A binder to this site on a secreted protein from Actinomycetes had to solve two chemical problems at once. The surface, built mostly of strands, presented aromatic and aliphatic side chains that could be shielded from water, but also backbone groups and charges that would need partners if buried.

Target sequence: MRKVTRLRRLGLVSAAVALGLATTPVAAYADGYDTPRSATVDGAGSTYAAGKAAAEQRARAAVLAVGHDCTPGQYDTFLTYMSPGGGTWVFRSTHQAMCVD

Starting nanobody (VHH): DVQLVESGGGLVQPGGSLRLSCAASGDISSMALLGWYRQAPGKQRELVATIDSKGRTNYADSVKGRFTISRDNAKNTVYLQMNSLRPEDTAVYYCNAVRLDRYGNPSKYWGQGTLVTVSS

The two are predicted to dock like this:
Amino acid sequence: MRKVTRLRRLGLVSAAVALGLATTPVAAYADGYDTPRSATVDGAGSTYAAGKAAAEQRARAAVLAVGHDCTPGQYDTFLTYMSPGGGTWVFRSTHQAMCVD
Amino acid sequence: DVQLVESGGGLVQPGGSLRLSCAASGDISSMALLGWYRQAPGKQRELVATIDSKGRTNYADSVKGRFTISRDNAKNTVYLQMNSLRPEDTAVYYCNAVRLDRYGNPSKYWGQGTLVTVSS
């Protein structure tokens, strides 16, 4: 079941994009992907882009530390702080995904 | 270019309150981040508070619960309400704005500062 769900997940991601519909992607992951997980984590980088990426990567890692097999999910990421010299850019990212536990 | 001008600084007793204003020469509604920083004599400039375009805020631990950042997009003005002031809040307070261009490159704007002195 788990291997079939993973293959269906990969194929369903392609099918969801092809159909252009938002109504089925959650249902397509319903087999085993029943546990919602979320993490809010700060991340920083030496540039705006690097800080944003770091926060999102750390938030994904936090979700995956508990639920190792999760949908791609979504991110809400925003700038919280810039160091006065502009050398450090800090973001907060909330990642949400549906996981198999 | 956007110009930022702070006002509202002054001398106040410990436990008192002040409200700082930062007037912008341009539209602040699209700024990725607006904020207040401060610099005490002999120290580096430090974060006080930030507010983003959706109203989400962030505060330094030393001011959390005492200071409130807010914005009025119609007036192109950012505010810092400072309550329960302490001598360690004595500093020059600077307004800051971050704008992103269409390629995601940031531009930074600073005001000239307003002095806050908290002394008995």
């Amino acid at each position: 079941m788990r291997k079939v769900t993973r293959l269906r997940r990969l194929g369903l991601v392609s099918a969801a994009v092809a159909l252009g519909l938002a109504t089925t992607p959650v249902a397509a992951y319903a087999d085993g992907y029943d546990t919602p997980r979320s993490a809010t984590v700060d991340g920083a980088g030496s540039t705006y882009a690097a800080g944003k990426a770091a926060a999102e990567q750390r938030a994904r890692a936090a979700v995956l530390a508990v639920g190792h097999d999760c949908t791609p999910g979504q991110y809400d990421t925003f700038l919280t702080y810039m160091s006065p010299g502009g050398g450090t850019w800090v973001f907060r990212s909330t990642h949400q995904a549906m996981c198999v536990d | 270019d956007v110009q930022l001008v702070e006002s509202g600084g002054g001398l106040v007793q410990p436990g008192g309150s002040l409200r700082l204003s930062c007037a912008a020469s341009g539209d602040i509604s699209s700024m990725a981040l607006l904020g207040w920083y401060r610099q005490a004599p002999g120290k580096q400039r430090e974060l006080v508070a930030t507010i983003d375009s959706k109203g989400r805020t962030n505060y330094a631990d030393s001011v959390k619960g005492r200071f409130t950042i807010s914005r009025d997009n119609a007036k192109n003005t950012v505010y810092l309400q400072m309550n329960s002031l302490r001598p360690e809040d004595t500093a020059v307070y600077y307004c800051n704005a971050v704008r992103l261009d269409r390629y995601g490159n940031p531009s930074k704007y600073w005001g000239q500062g307003t002095l806050v002195t908290v002394s008995s």

All structures and effects described here were model predictions, and none was tested by experiment. Residues are numbered sequentially along each chain, not by an antibody scheme.

In the starting complex, the nanobody's CDR1 and CDR2 loops lay along the target from D76 to Y81, its CDR3 faced target Y48, M82 and W89, and its framework met target Y81, M82 and P84. Each candidate carried mutations in the nanobody and was compared with the baseline, the best design up to that point.

## Candidate 1

The CDR2 mutations T50R and N58Q were predicted to impair binding severely. T50 had made a hydrogen bond to the backbone of target T80, and N58 had rested against the same residue. The mutant could not be placed reliably on the target. A long, charged arginine was plausibly a poor substitute for a short hydroxyl side chain, although the glutamine may have contributed.

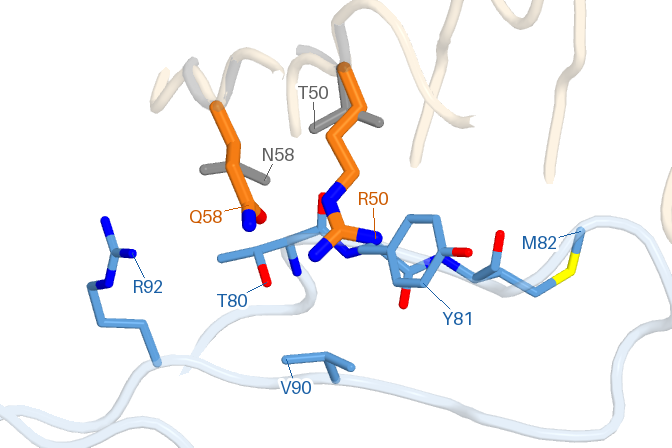
T50R and N58Q are superimposed on the baseline pose near target T80, Y81 and R92, with old side chains gray, new ones orange and target residues blue. Here and below, any dashes link polar atoms that lie close in one sampled model; only those that persist from model to model count as bonds in the text.

## Candidate 2

N96W and K108V, both in CDR3, were predicted to be neutral and were not kept. Tryptophan lay against target M82, which N96 had only grazed, and valine preserved the lysine's contacts with target M82 and W89. Elsewhere, binder V98 gained target L79, while binder L33 and N58 lost their packing with target Y81 and T80, respectively. The gains and losses may have cancelled.

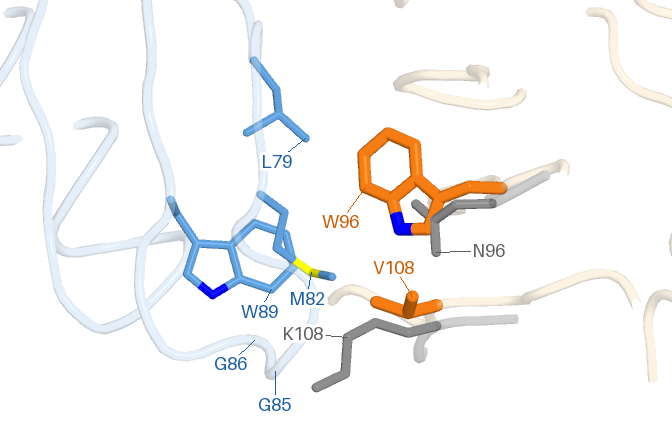
N96W and K108V are shown with target L79, M82 and W89.

## Candidate 3

With R56H in CDR2 and P106V in CDR3, predicted affinity fell. Histidine still touched target F78 but lacked the arginine's salt bridge to target D76. Valine, like proline, contacted target Y48 and W89. The missing ion pair was the most visible explanation, although removing proline could also have loosened the loop.

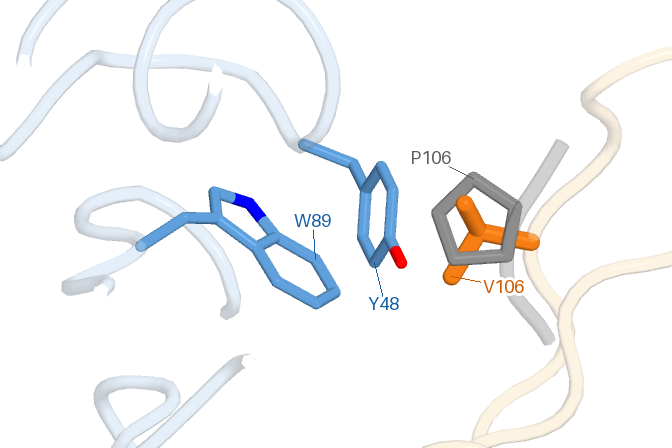
P106V is shown beside target Y48 and W89.

## Candidate 4

R56K with K108F ranked far lower than the baseline. R56 had engaged target D76 and F78, and K108 had lain across target M82 and W89, but no dependable complex emerged for the mutant. Keeping a positive charge at position 56 was thus insufficient in this pairing, and the contacts could not show which mutation was responsible.

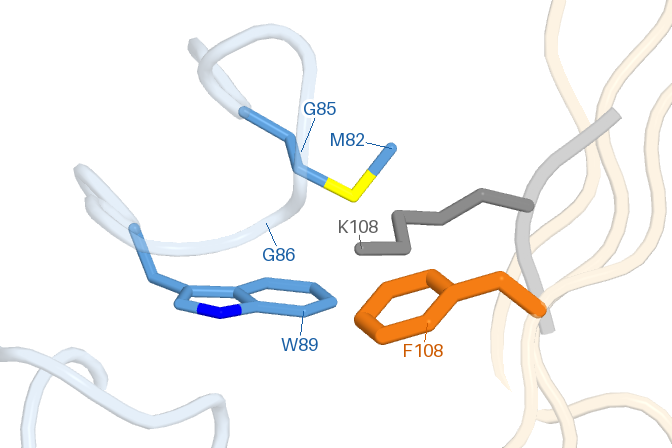
K108F is shown with target M82, G85, G86 and W89.

## Candidate 5

T50Y and N58H were predicted to be strongly deleterious. Both original residues had met target T80, one by a backbone hydrogen bond and the other by packing. With rings replacing these small polar groups, the binding geometry became uncertain, perhaps because both contacts with that residue were disturbed together.

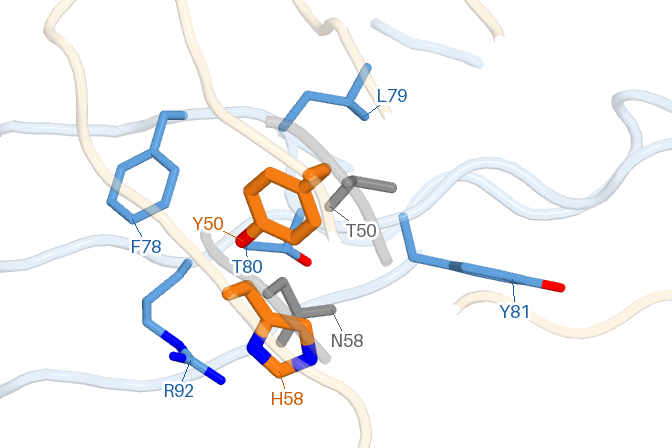
T50Y and N58H are shown near target F78, T80, Y81 and R92.

## Candidate 6

Predicted affinity fell sharply with R56M and N58E, and the nanobody had no well-defined position on the target. Methionine could not reproduce the salt bridge from R56 to target D76, while glutamate put a negative charge where N58 had touched target T80. Removing a cation and adding an anion may have made CDR2 a poorer partner for a strand bearing an aspartate.

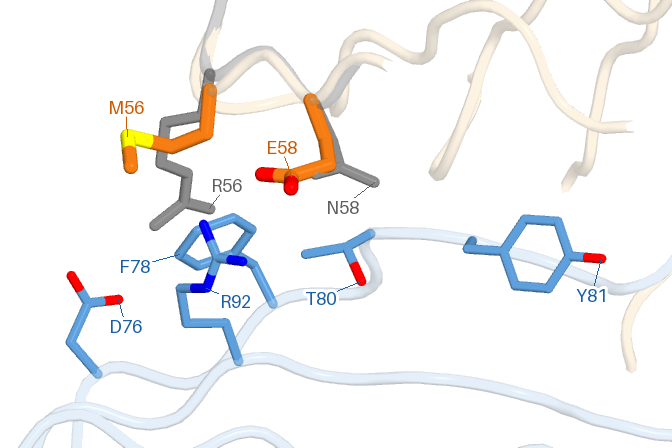
R56M and N58E are superimposed on the baseline pose near target D76, F78, T80 and R92.

## Candidate 7

The combination of T50Y and G104R was far inferior by the score. It removed the threonine that bonded to the backbone of target T80, along with a CDR3 glycine that had just brushed target Y48. Glycine permits backbone angles that arginine disfavors, so loop strain was possible, but without a trustworthy pose the cause remained open.

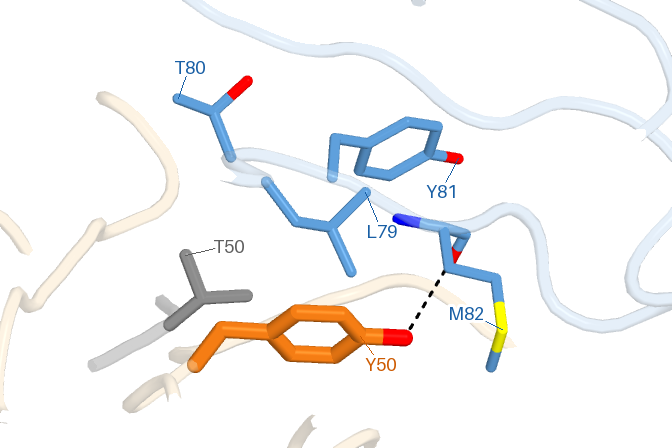
T50Y is shown with target L79, T80, Y81 and M82.

## Candidate 8

L33P and P106K were predicted to impair binding greatly. L33, in CDR1, had spanned target L79, T80 and Y81, and P106 had sat against the rings of target Y48 and W89. The new contacts could not be established. Introducing proline in one loop and removing it from another may have altered both backbones, besides sacrificing nonpolar surface.

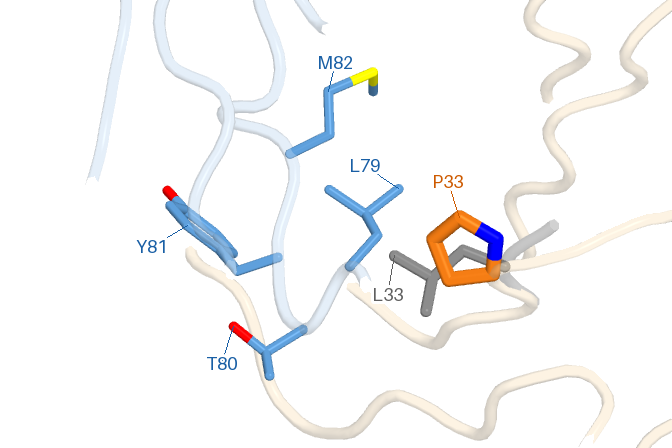
L33P is superimposed on the baseline pose beside target L79, T80 and Y81.

## Candidate 9

L33N with R56L also ranked much lower, and it gave no convincing complex. A polar amide replaced the leucine that had covered target L79 through Y81, and a hydrocarbon replaced the arginine paired with target D76. Each substitution appeared chemically mismatched to its surroundings, though their costs could not be separated.

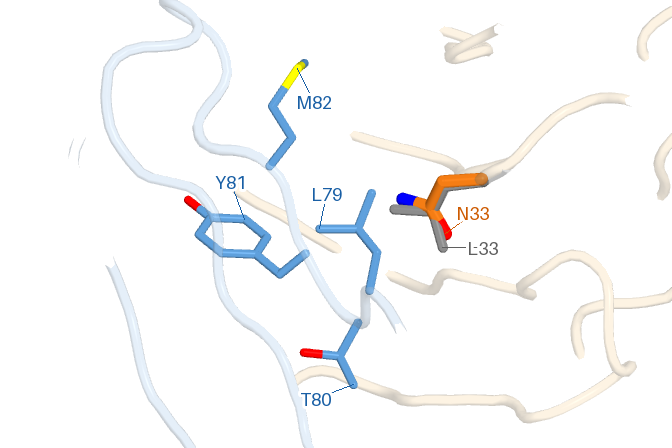
L33N is overlaid on the baseline pose with target L79, T80 and Y81.

## Candidate 10

N58S and L100F produced a large fall in predicted affinity. N58 had contacted target T80, and L100 in CDR3 had contacted target Y48. Serine may have been too short, or the rigid phenyl ring may have fitted less well than leucine, but the modelled complex was too uncertain to decide.

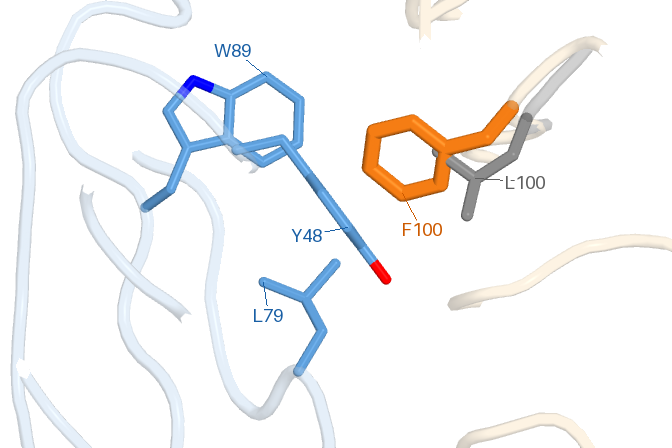
L100F is overlaid on the baseline pose near target Y48, L79 and W89.

## Candidate 11

L33F with T50Y ranked about level with the starting design, which remained the baseline. Phenylalanine retained the leucine's contacts with target L79, T80 and Y81, while tyrosine exchanged the hydrogen bond to target T80 for packing. Binder Y37 lost contact with target Y81, as did binder N58 with target T80. Tyrosine could therefore be accommodated at position 50, so its size alone did not explain candidates 5 and 7.

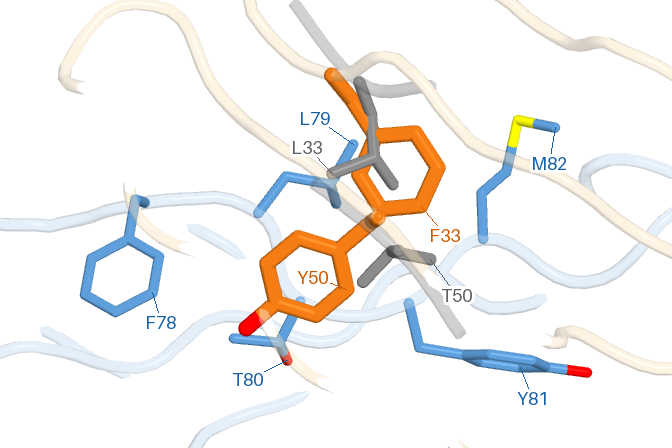
L33F and T50Y are shown along target F78 through M82.

## Candidate 12

The CDR3 mutations S107N and K108A were predicted to improve binding, and both entered the baseline. Neither serine nor asparagine at position 107 made a persistent target contact. Alanine kept the lysine's contact with target M82 but gave up target W89, so added packing at these positions did not explain the gain. Removing a flexible, charged side chain from a nonpolar patch may have helped, although K108V had brought no net benefit alongside N96W, and an indirect effect of N107 was also possible.

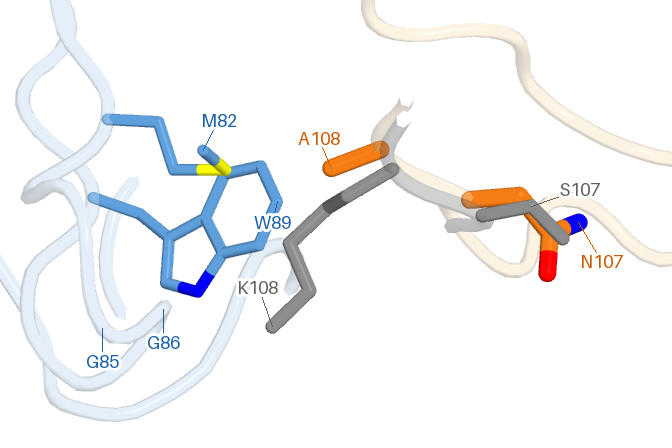
S107N and K108A are shown with target M82, G85, G86 and W89.

## Candidate 13

Against the new baseline, V98T and P106R were predicted to be highly deleterious. In CDR3, V98 had rested on target W89, and P106 on target Y48 and W89. The mutant had no reliable pose, but a hydroxyl and a charged guanidinium group plausibly suited this aromatic patch less well than the hydrocarbon they replaced.

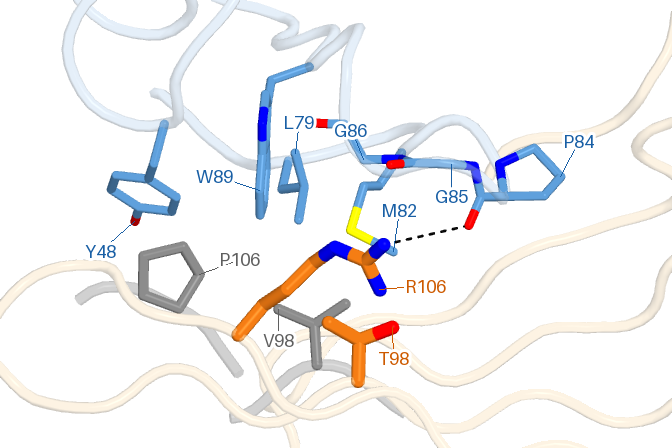
V98T and P106R are shown near target Y48, M82 and W89.

## Candidate 14

N58K with A108D ranked far lower, and its binding mode was unresolved. In the current baseline, N58 both touched target T80 and hydrogen-bonded to its backbone, while A108 met target M82. Lysine may have forfeited that bond, and an aspartate would probably have been costly to strip of water beside methionine.

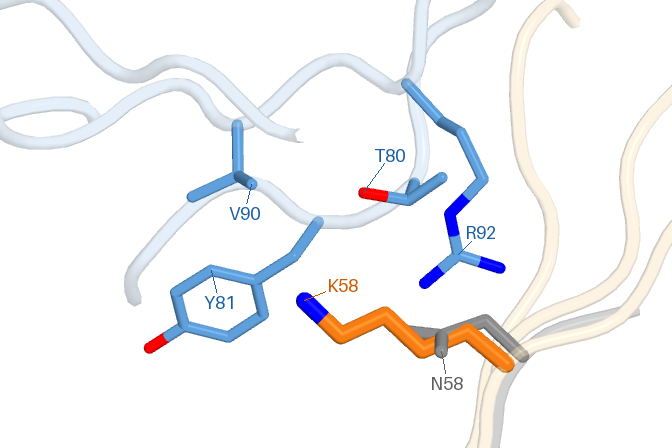
N58K is shown with target T80, Y81, V90 and R92.

## Candidate 15

T50S and P106I were predicted to impair binding. Serine preserved the hydrogen bond to the backbone of target T80 but lost the packing that threonine supplied in this baseline. Isoleucine retained the proline's contacts with target Y48 and W89, and binder V98 gained target M82. The decline suggested a role for the threonine methyl group, the proline ring, or both.

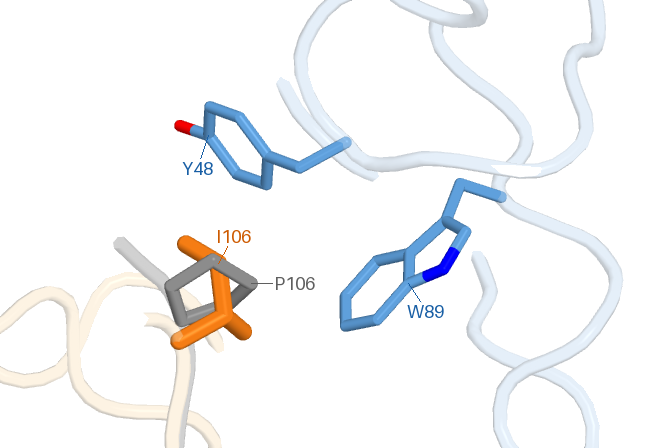
P106I is shown beside target Y48 and W89.

## Candidate 16

T50H with N96I was inferior by the score. Histidine maintained both the hydrogen bond and the packing with target T80, and isoleucine made fuller contact with target M82 than asparagine had. However, binder L33 lost target T80 and Y81, and binder N58 no longer packed against target T80. A local gain seemed to have been outweighed by disruption of neighboring contacts.

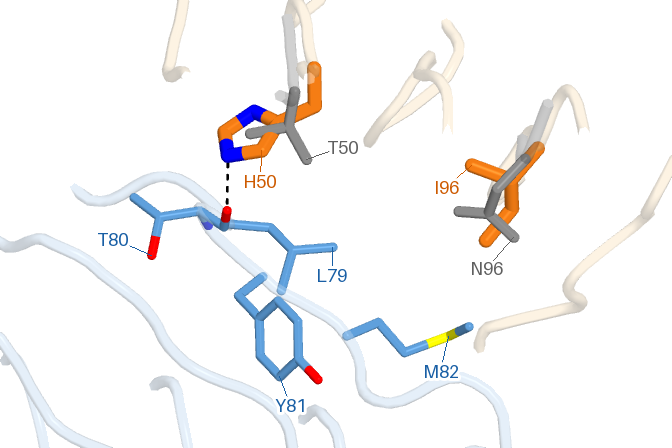
T50H and N96I are shown with target L79 through M82.

## Candidate 17

Predicted affinity fell steeply with R56V and N58F. Valine could not form the salt bridge to target D76, nor could a phenyl ring replace the asparagine's hydrogen bond to target T80. Loss of these polar interactions was a reasonable explanation, although no credible pose was available to support it.

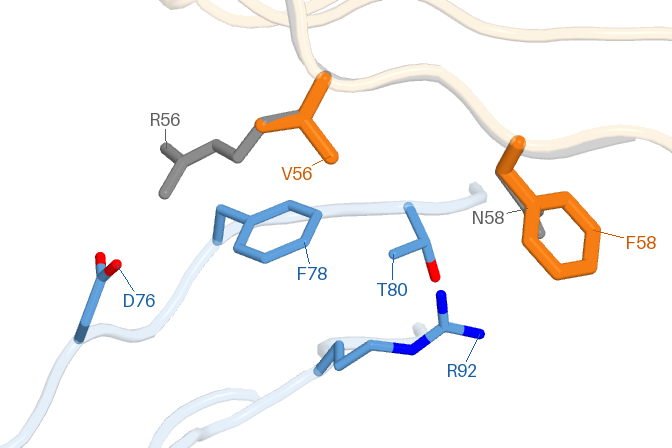
R56V and N58F are superimposed on the baseline pose near target D76, F78, T80 and R92.

## Candidate 18

A32I and N58Y were predicted to be beneficial and were carried into the baseline. In CDR1, A32 had made no lasting contact, whereas isoleucine reached target Y48. Tyrosine gave up the asparagine's backbone hydrogen bond but extended its packing from target T80 to target Y81 and R92. A phenolic ring offers a broad face to aromatic and guanidinium groups while keeping a polar tip. Both mutations enlarged the interface, and neither could be credited alone.

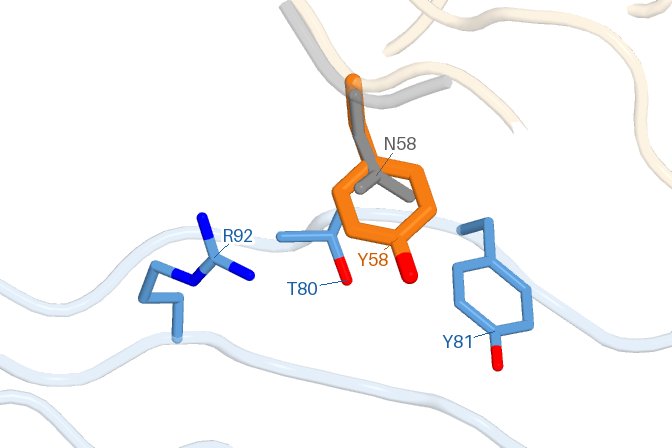
N58Y is shown with target T80, Y81 and R92.

## Candidate 19

R56K and L100I ranked far below that baseline. Lysine retained both the salt bridge to target D76 and the contact with target F78, but isoleucine scarcely reached target Y48, against which leucine had packed. Branching closer to the backbone may have drawn the side chain away from the ring. This modest change did not fully explain so large a fall, and lysine may also have been an imperfect substitute for arginine.

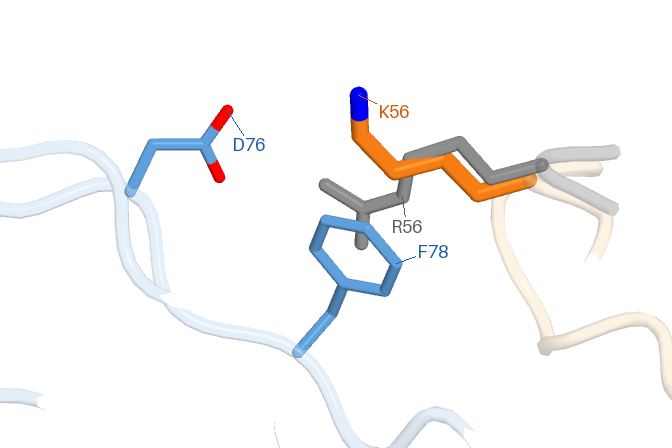
R56K is shown beside target D76 and F78.

## The final design and the preferences of the site

The best design was candidate 18, which carried A32I, N58Y, S107N and K108A. It ranked far higher than the starting nanobody, and its interface was predicted with moderate confidence.

Final sequence: DVQLVESGGGLVQPGGSLRLSCAASGDISSMILLGWYRQAPGKQRELVATIDSKGRTYYADSVKGRFTISRDNAKNTVYLQMNSLRPEDTAVYYCNAVRLDRYGNPNAYWGQGTLVTVSS

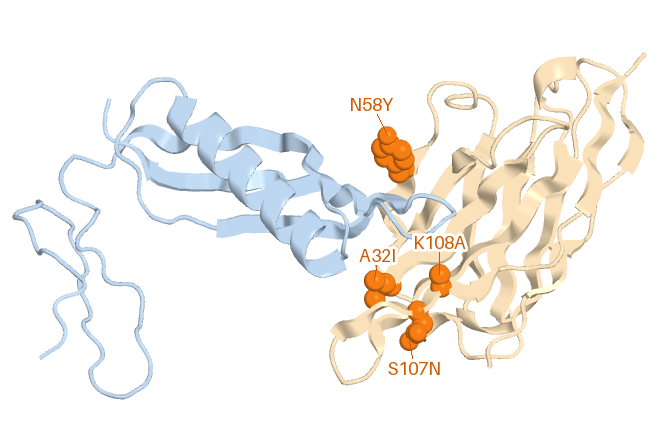
The whole final complex is shown with the target pale blue, the binder pale orange and the side chains introduced by A32I, N58Y, S107N and K108A as orange spheres.

Because mutations were made in pairs, preferences at single positions remained inferences. Around target Y48 and W89, the predictions favored nonpolar binder side chains of particular shapes: I32, V98, L100 and P106. Beside target M82 they favored the small A108, accompanied by N107. The unvaried framework completed this region, with binder Y37 bonding to the backbone of target M82, binder Y37, R45 and W110 meeting target P84, and binder L47 covering target Y81.

Along the target strand, the favored binder residues were a hydrophobic L33 against target L79 and Y81, T50 bonded to the backbone of target T80, the broad Y58 reaching target R92, and R56 engaging target D76 and F78. Every candidate that replaced R56, L100 or P106 ranked lower, even when the exchange was conservative, as did those that placed a charge at position 50 or 58. The predictions therefore favored preserving the arginine salt bridge, avoiding new polar or charged groups against the nonpolar patches, and extending the packing with uncharged side chains at positions 32 and 58.